The target is a peptidylprolyl isomerase from the fungal family Mortierellaceae, one of the enzymes that interconvert cis and trans peptide bonds preceding proline.

Target sequence: MRYAIAAIAVFLLASHISAEKAPPTKLQIGIKARNPDPNCVKSKDGDLLSMDYTGTLWSNGKQFDTSIGRGPFTFNLGEGSVIQGWDQGLRGMCVGEKRKLIIPSDLAYGDRAAGAHIPANSALVFEVELLELNGVGKDGKKSDEESDKSSEDTKDEL

The starting design is a 65-residue minibinder: MNEEFFESLSEEDKKKLKRLLENKDFDLTPRQRRFLKIFKKVYYSDKPYFWAFQYGIYRLLKEVP

Co-folded model of the target and the binder:
């Protein structure tokens, strides 16, 4: 059996509980699952992304937000609609890809707290999945919500 | 939930947000209009507020007069 746990836990650990856990200083992007099509369409600035995500504090792993149970989050990439770590870390994604983002505080909310759950100077960890890119989901079918774009765009509708 | 977000704003920002939601008196850039359109869909839905929108909406409130 390798349960020779030693229970060192008991006590010795007091002396080297941990060196400082230095927070990350650079964006780190881990690919957790890929789209198997090597020619899949990849996200770029201006694209409309529909995402699932769960965010946790890097320092203690506590969850501060998630889209699960609320429906996907949708935003335009590269336009400053979200923190910089998202605008940087979500480029080049194909639908169905999953990523882990470790985002230093200066690419997140910086030296200010965000809401009740994100302290100042927090590095953040996100697990994300791209569900749709410009209305096109995993099966390649475009959302029917009105697609017919007549306006691919930017028409002013406010 | 959306009321929690609204109540967290300064009085100045509450006024700006009300005007933005009502499309009063703003000359927005195309980028700002794209963001606001998406934000309004979430704001008027029964979905809880997403903290992911906090960055973008605070930026918009700072950008408009």
């Amino acid at each position: 059996m390798r349960y020779a746990i030693a229970a060192i836990a008991v006590f010795l650990l007091a002396s080297h509980i941990s060196a400082e856990k230095a927070p990350p200083t650079k964006l780190q992007i881990g690919i957790k699952a890929r789209n198997p099509d090597p020619n899949c369409v990849k996200s770029k600035d201006g694209d409309l992304l529909s995402m699932d995500y769960t965010g946790t504090l890097w320092s203690n792993g506590k969850q501060f937000d998630t889209s699960i149970g609320r429906g996907p989050f949708t935003f335009n990439l590269g336009e400053g609609s979200v923190i910089q770590g998202w605008d940087q870390g979500l480029r080049g994604m194909c639908v169905g890809e999953k990523r882990k983002l470790i985002i230093p505080s200066d690419l997140a909310y910086g030296d200010r707290a965000a809401g009740a759950h994100i302290p100042a100077n927090s590095a953040l960890v996100f697990e994300v999945e791209l569900l749709e890119l410009n209305g096109v989901g995993k099966d390649g079918k475009k959302s029917d919500e009105e697609s017919d774009k007549s306006s691919e765009d930017t028409k002013d509708e406010l | 939930m959306n009321e929690e977000f609204f109540e967290s704003l300064s009085e100045e920002d509450k006024k700006k947000l009300k005007r933005l939601l009502e499309n009063k008196d703003f000359d927005l850039t195309p980028r700002q209009r794209r963001f606001l359109k998406i934000f309004k869909k979430v704001y008027y839905s029964d979905k809880p507020y997403f903290w992911a929108f906090q960055y973008g909406i605070y930026r918009l409130l700072k950008e408009v007069p």

The site on the target centers on a hydrophobic pocket lined by Y53, F73, V82, I83, W86 and F126. One rim is formed by N76 and the loop from E79 to S81, another by the loop carrying Y109 and R112 to A116, and D65 and R70 lie alongside. The binder addresses this site mainly with its third and fourth helices and the loop between them. All structures here are computed, and every effect comes from comparing predicted interfaces, with nothing measured. Mutations always refer to the binder, and each variant is made from and compared with the current lead.

The first variant is R33K+A52M. Binder R33, in helix 3, has no steady contact, while the loop residue A52 touches only target F73. The pair is predicted to be helpful and becomes the current lead. K33 is also unengaged, but M52 reaches target Y53, F73, V82, W86 and F126. The gain probably comes from a long, flexible side chain filling space that alanine leaves empty, although the mutation is not tested alone.

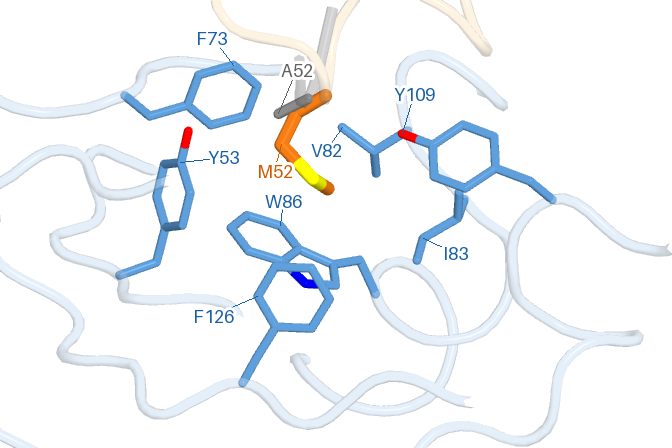
A52M is shown with the old side chain in gray, the new one in orange, and target residues including Y53, F73, W86 and F126 in blue. In every panel, a dashed line is a polar contact in that particular model; the text counts only contacts that most of the models share.

In F5M+I38N+Y58R, binder F5 (helix 1) and Y58 (helix 4) start without steady contacts, and I38 (helix 3) only grazes target L48 and T74 to N76. The prediction is that the set is advantageous, and all three are carried forward. N38 hydrogen bonds to target N76, binder F53 adds contacts with target F75 and S81, and binder E4 bonds to the backbone of target A116. M5 stays unengaged, and R58 lies near the like-charged target R112. An amide plausibly suits the polar rim better than isoleucine, but credit cannot be divided.

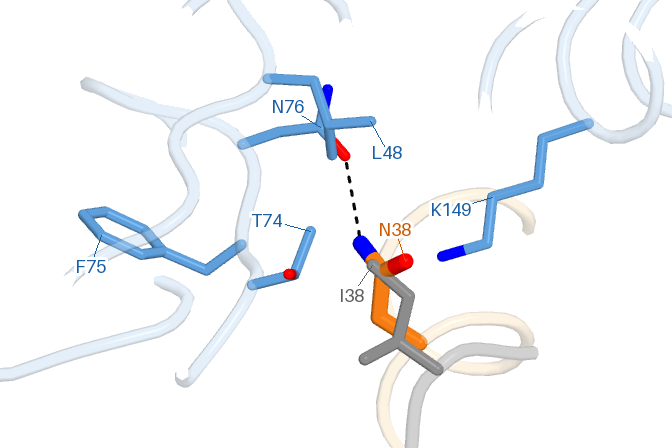
I38N is shown beside target L48, T74, F75 and N76.

P48Y+M52F alters two loop residues: P48, which rests on target R70, and M52, in the pocket. It is predicted to be severely harmful. Y48 bonds to the backbone of target P72, while F52 keeps Y53, F73 and W86 and adds D65 but misses F126. A rigid ring may fit the pocket poorly, and removing proline may also disturb the loop.

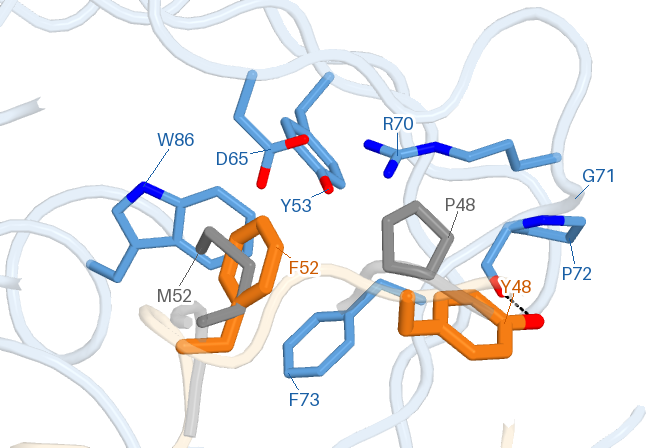
M52F and P48Y are shown with target Y53, R70, P72, F73 and W86.

K41Q+W51F replaces an unengaged helix 3 lysine and a loop tryptophan that lies against target A114 and G115 and makes a backbone hydrogen bond to Y109. This variant is predicted to be harmless, but it does not displace the lead. Q41 touches nothing steadily, and F51 moves to target F64 and I118, suggesting that the tryptophan's particular contacts are replaceable.

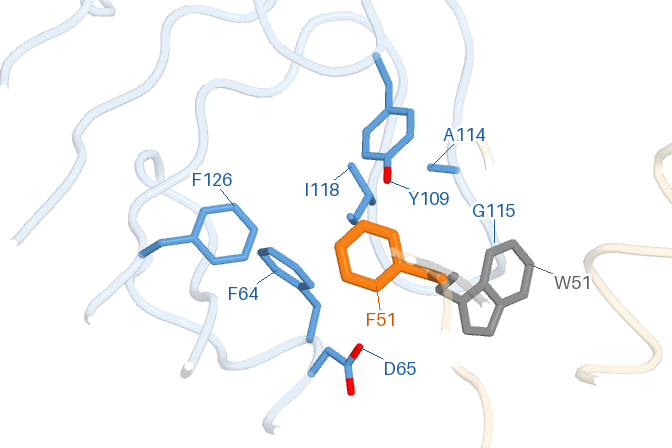
W51F is shown among target F64, Y109, A114, G115 and I118.

E4A+M52F removes the glutamate bonded to the backbone of target A116 and changes the methionine in the pocket. Together they are predicted to be damaging. A4 makes no steady contact. F52 touches target Y53, F73 and V82 and forms a backbone bond to Y109, but loses W86 and F126. The repeated loss of F126 suggests that phenylalanine cannot follow methionine's path into the pocket.

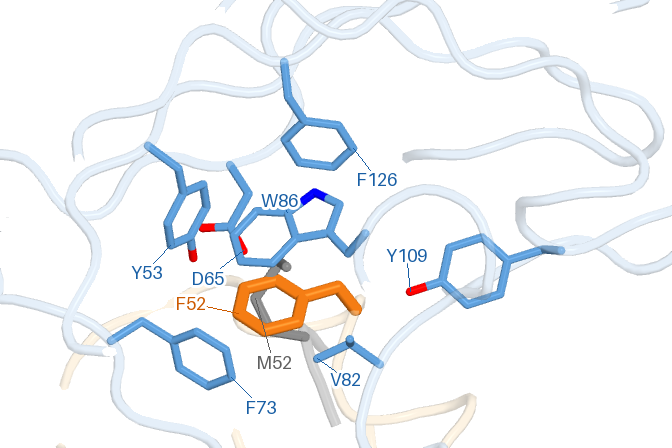
M52F is shown with target Y53, F73, V82, W86 and F126.

M52Y+Q54L pairs another change to the pocket methionine with one at helix 4's Q54, which contacts target Y109. The effect is predicted to be very harmful. L54 keeps Y109 and adds A114, whereas Y52 retains only Y53 and F73. The likelier cause is tyrosine, whose ring and hydroxyl would be awkward in a close, nonpolar space.

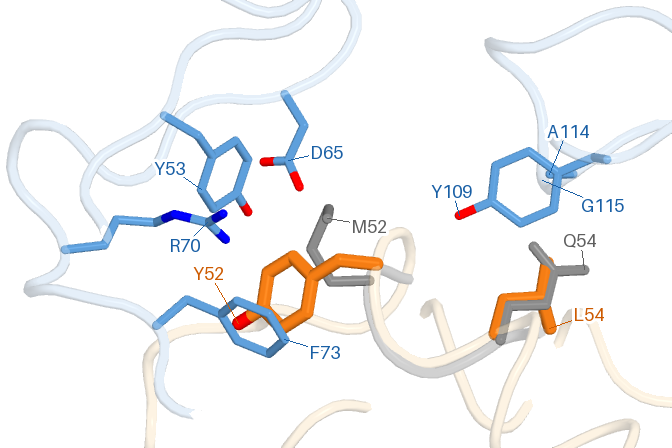
M52Y and Q54L are shown with target Y53, F73, Y109 and A114.

Three interface residues change in R31Y+Y49F+Y55D. R31, in helix 3, leans on target E79. Y49, in the loop, contacts target Y53, S67 and F73 and bonds to the backbone of S67 and G71, and Y55, in helix 4, covers target G80, V82 and I83. The combination is predicted to be severely damaging, and no reliable binding arrangement emerges. It removes a positive charge, a hydroxyl and an aromatic surface at once, so the cause cannot be assigned.

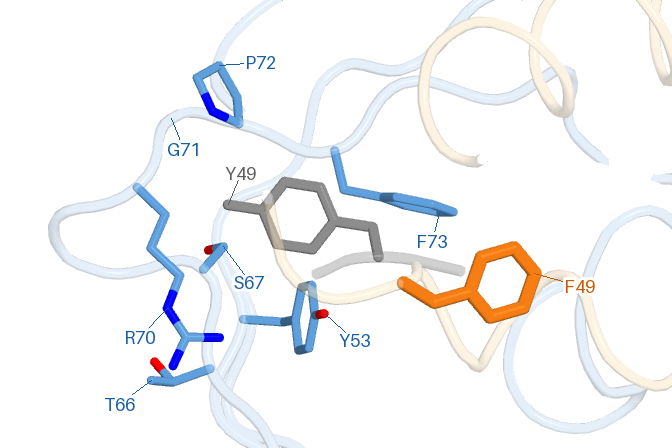
Y49F is shown near target Y53, S67, G71 and F73, with the variant laid onto the earlier design's pose.

In the lead, binder K33 touches L158 in the target's tail, K37 forms a salt bridge with target D153, and R59, in helix 4, bonds to the backbone of target E79. Changing them with K33R+K37R+R59Y is predicted to be harmful. R33 keeps L158 and R37 pairs with E157 instead, but Y59 has no steady partner. Since the other two substitutions conserve charge, the lost bond to E79 is the likeliest explanation.

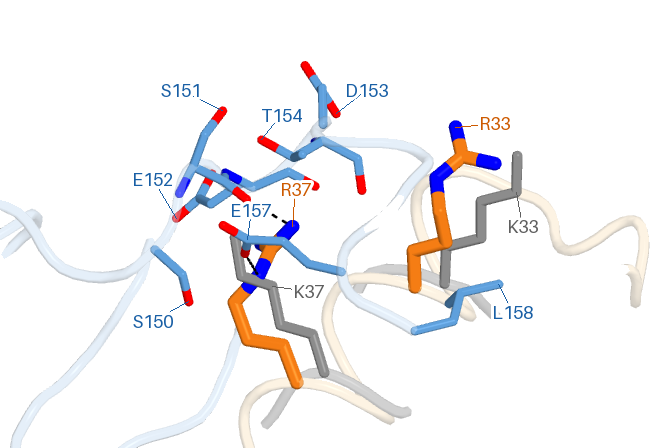
K37R and K33R are shown near target D153, E157 and L158.

P48A changes only the loop proline that rests on target R70, and is predicted to be tolerated, with no gain over the lead. A48 scarcely reaches R70, which binder Y49 now contacts. Proline itself therefore seems unnecessary here, and the bond from binder E4 to target A116 also disappears without evident cost.

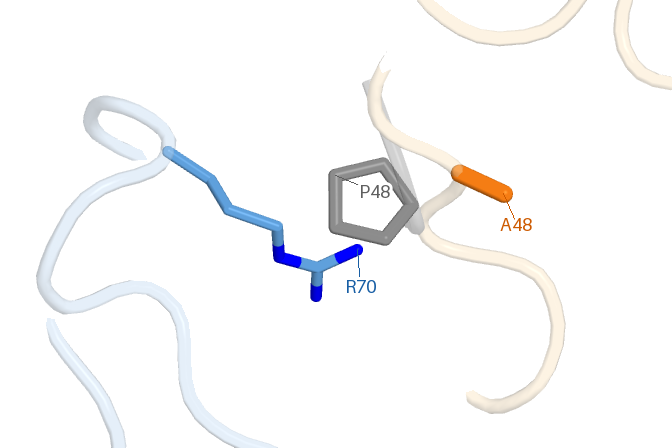
P48A is shown next to target R70.

E4Q+R58E changes the glutamate that contacts target A116 and reverses the charge of the arginine near target R112. The variant is predicted to be harmless but is not adopted. Q4 loses its contact, and E58 forms a salt bridge with R112. The two effects may cancel, or both may be small, as is common for exposed polar contacts that compete with water.

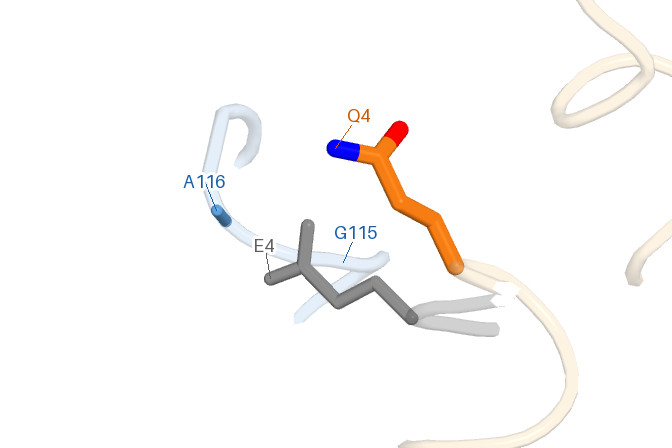
E4Q is shown near target G115 and A116.

K33R+F35L+K37N lies entirely in helix 3, where K33 and K37 meet target L158 and D153 and F35 sits against target S81. It is predicted to be highly damaging. R33 and N37 leave the tail. L35 still touches S81, but the hydrogen bonds from binder N38 to target N76 and from binder G56 to target S81 are lost. A smaller side chain at 35 may seat the helices less well on this rim, though the lost salt bridge could contribute.

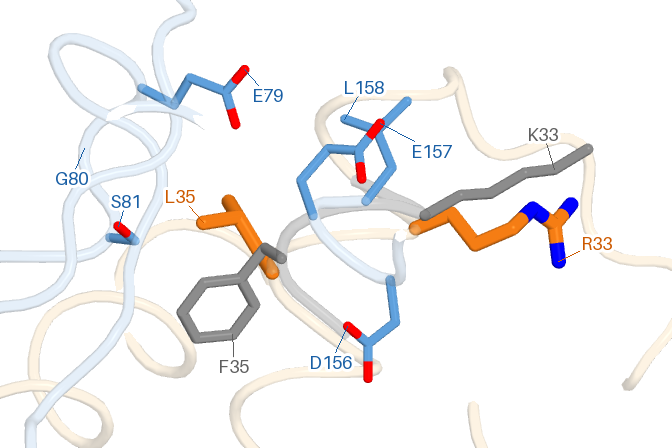
F35L and K33R are shown with target S81, E157 and L158.

L28V+F35N changes a loop leucine that only brushes target L158, together with the phenylalanine on target S81. This pair is predicted to be harmful. V28 remains marginal and N35 still touches S81, while binder Y49 loses target Y53 and S67. The local contacts do not explain the result, but a second setback involving position 35 suggests that the ring's bulk matters.

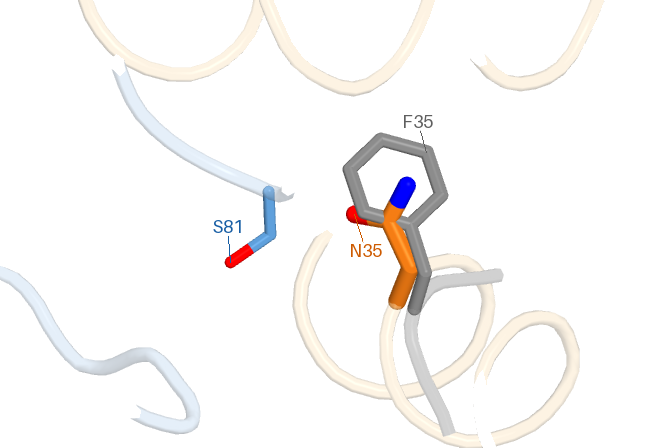
F35N is shown against target S81.

K33A shortens the lysine that touches target L158. The change is predicted to be tolerated, and the lead stands. A33 has no steady contact, which implies that this touch on the tail contributes little.

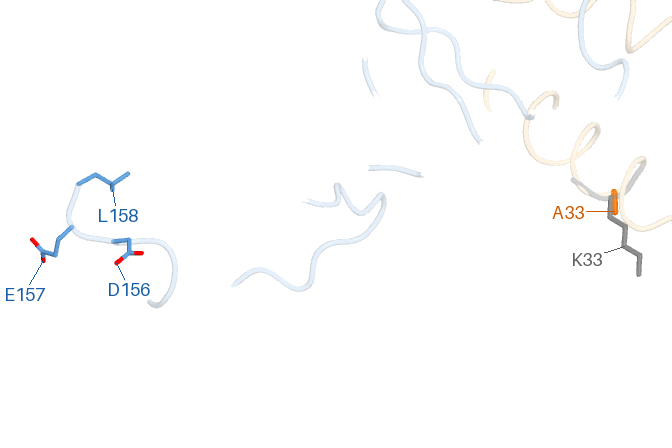
K33A is shown near target D156, E157 and L158.

W51G removes the loop side chain that lies on target A114 and G115, at a residue whose backbone bonds to target Y109. It is predicted to be advantageous and becomes the current lead. G51 only skims target D65 and Y109, but binder M52 gains target I83, and binder Y49 trades target Y53, S67 and G71 for R70. Less bulk and a freer backbone may let the loop settle around the methionine, a benefit that phenylalanine would not offer.

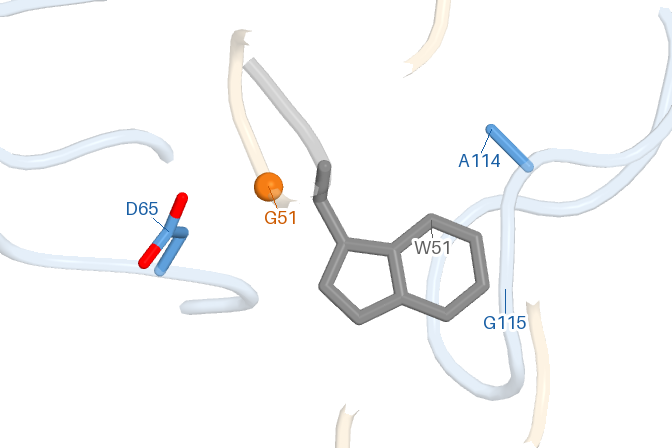
W51G is shown with target D65, A114 and G115.

R34P+Y55H replaces the helix 3 arginine that touches target N76 and forms a salt bridge with E79, along with the tyrosine over target G80, V82 and I83. It is predicted to be severely harmful, leaving no dependable model of the complex. Proline both removes the charge and tends to break helices, so it is a plausible cause, although histidine may share the blame.

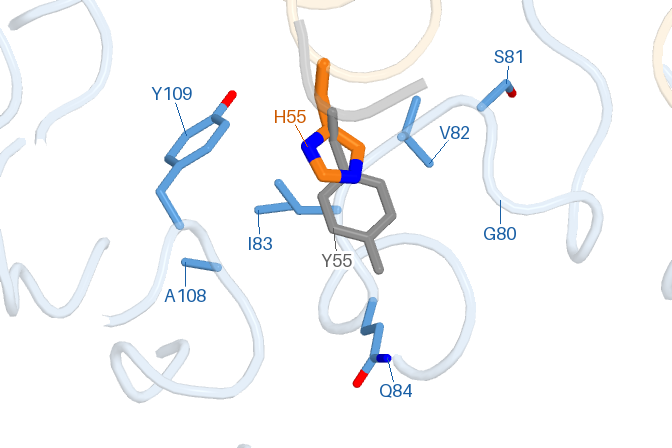
Y55H is shown near target G80, V82 and I83.

In E4K+Y49M, the original residues contact target A116 and R70, respectively. The pair is predicted to be damaging. K4 is unengaged, M49 makes a backbone bond to R70, and the binder shifts, bringing its F50 onto target Y53 and S67. Because the contact at position 4 has seemed dispensable, the tyrosine may be what keeps the loop in register.

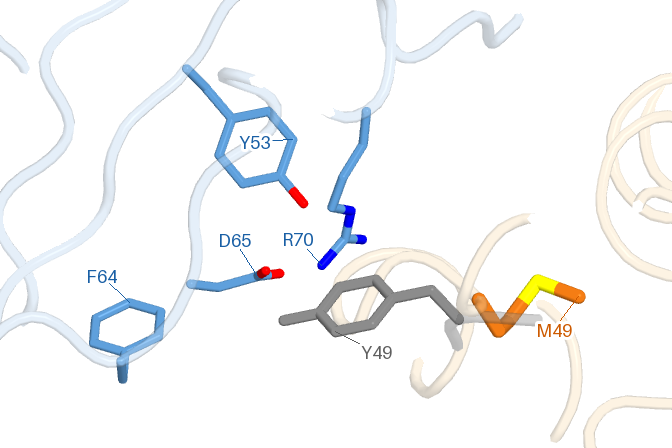
Y49M is shown with target Y53, F64, D65 and R70.

V64I enlarges a residue near the binder's C terminus that has no steady target contact. It is predicted to be harmless and is not retained. I64 is likewise away from the interface, so an extra methyl group has little to act on.

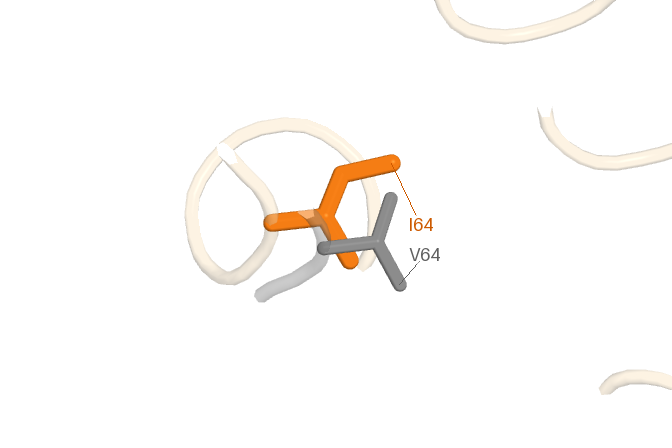
V64I is shown with no target residue close enough to be drawn.

Y55E puts an acid in place of the ring covering target G80, V82 and I83. On its own it is predicted to be tolerated, leaving the lead unchanged. E55 touches target I83 and Y109 and forms a salt bridge with R112, which may compensate for the lost packing. Tyrosine is thus not essential, which casts more suspicion on the mutations that accompanied Y55D and Y55H.

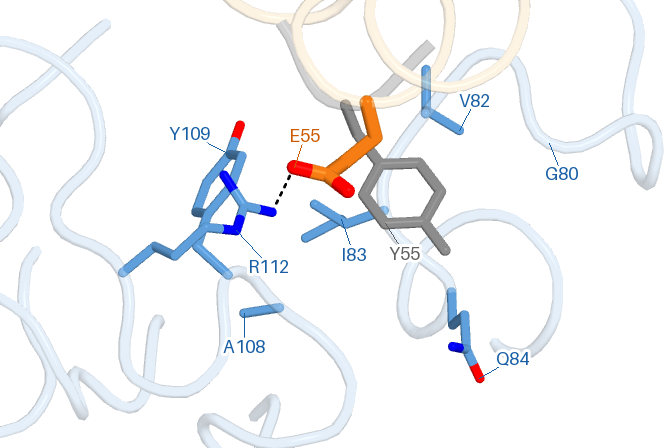
Y55E is shown with target I83, Y109 and R112.

R34E reverses the charge of the arginine that contacts target N76 and pairs with E79. This single mutation is predicted to be severely damaging, and the binder finds no credible placement. Attraction to E79 presumably becomes repulsion, and together with R34P the result points to the arginine as an anchor.

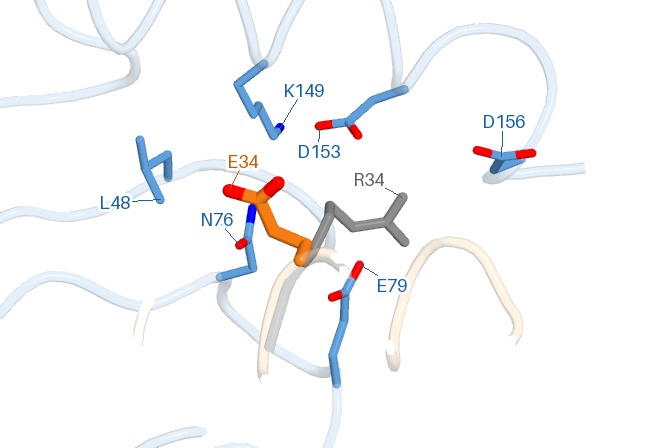
R34E is shown near target N76 and E79, with the variant laid onto the earlier design's pose.

The best design overall carries F5M+R33K+I38N+W51G+A52M+Y58R. Its interface is modelled with confidence and is predicted to be far better than that of the starting design.

Final sequence: MNEEMFESLSEEDKKKLKRLLENKDFDLTPRQKRFLKNFKKVYYSDKPYFGMFQYGIRRLLKEVP

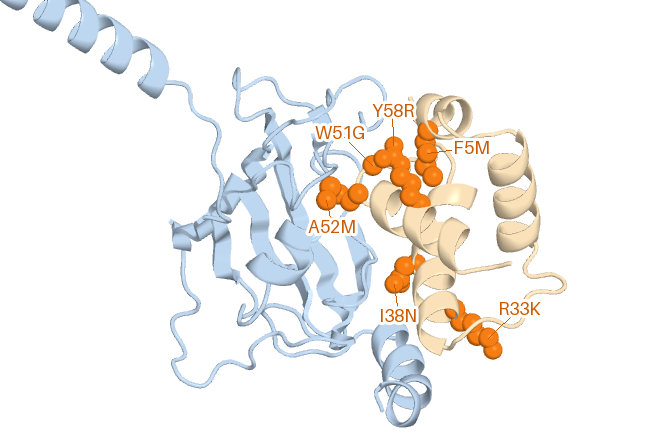
The final complex is shown with the target in pale blue, the binder in pale orange, and side chains that differ from the start as orange spheres.

For this target, the predictions favor a flexible hydrophobic side chain at binder position 52, with methionine reaching target W86 and F126, and a glycine beside it at 51. They favor arginine at 34 to pair with target E79, supported by arginines at 31 and 59. With less certainty, since these positions change only alongside others, they favor phenylalanine at 35, asparagine at 38 facing target N76, and tyrosine at 49. Position 55 accepts either tyrosine packing or a glutamate paired with target R112, and the backbone bond from binder G56 to target S81 is worth preserving. Binder positions 33, 48 and 64 accept modest changes. The changes to avoid are an acid or proline at 34 and, judging from combined mutations, aromatic rings at 52, smaller residues at 35 and loss of the arginine at 59.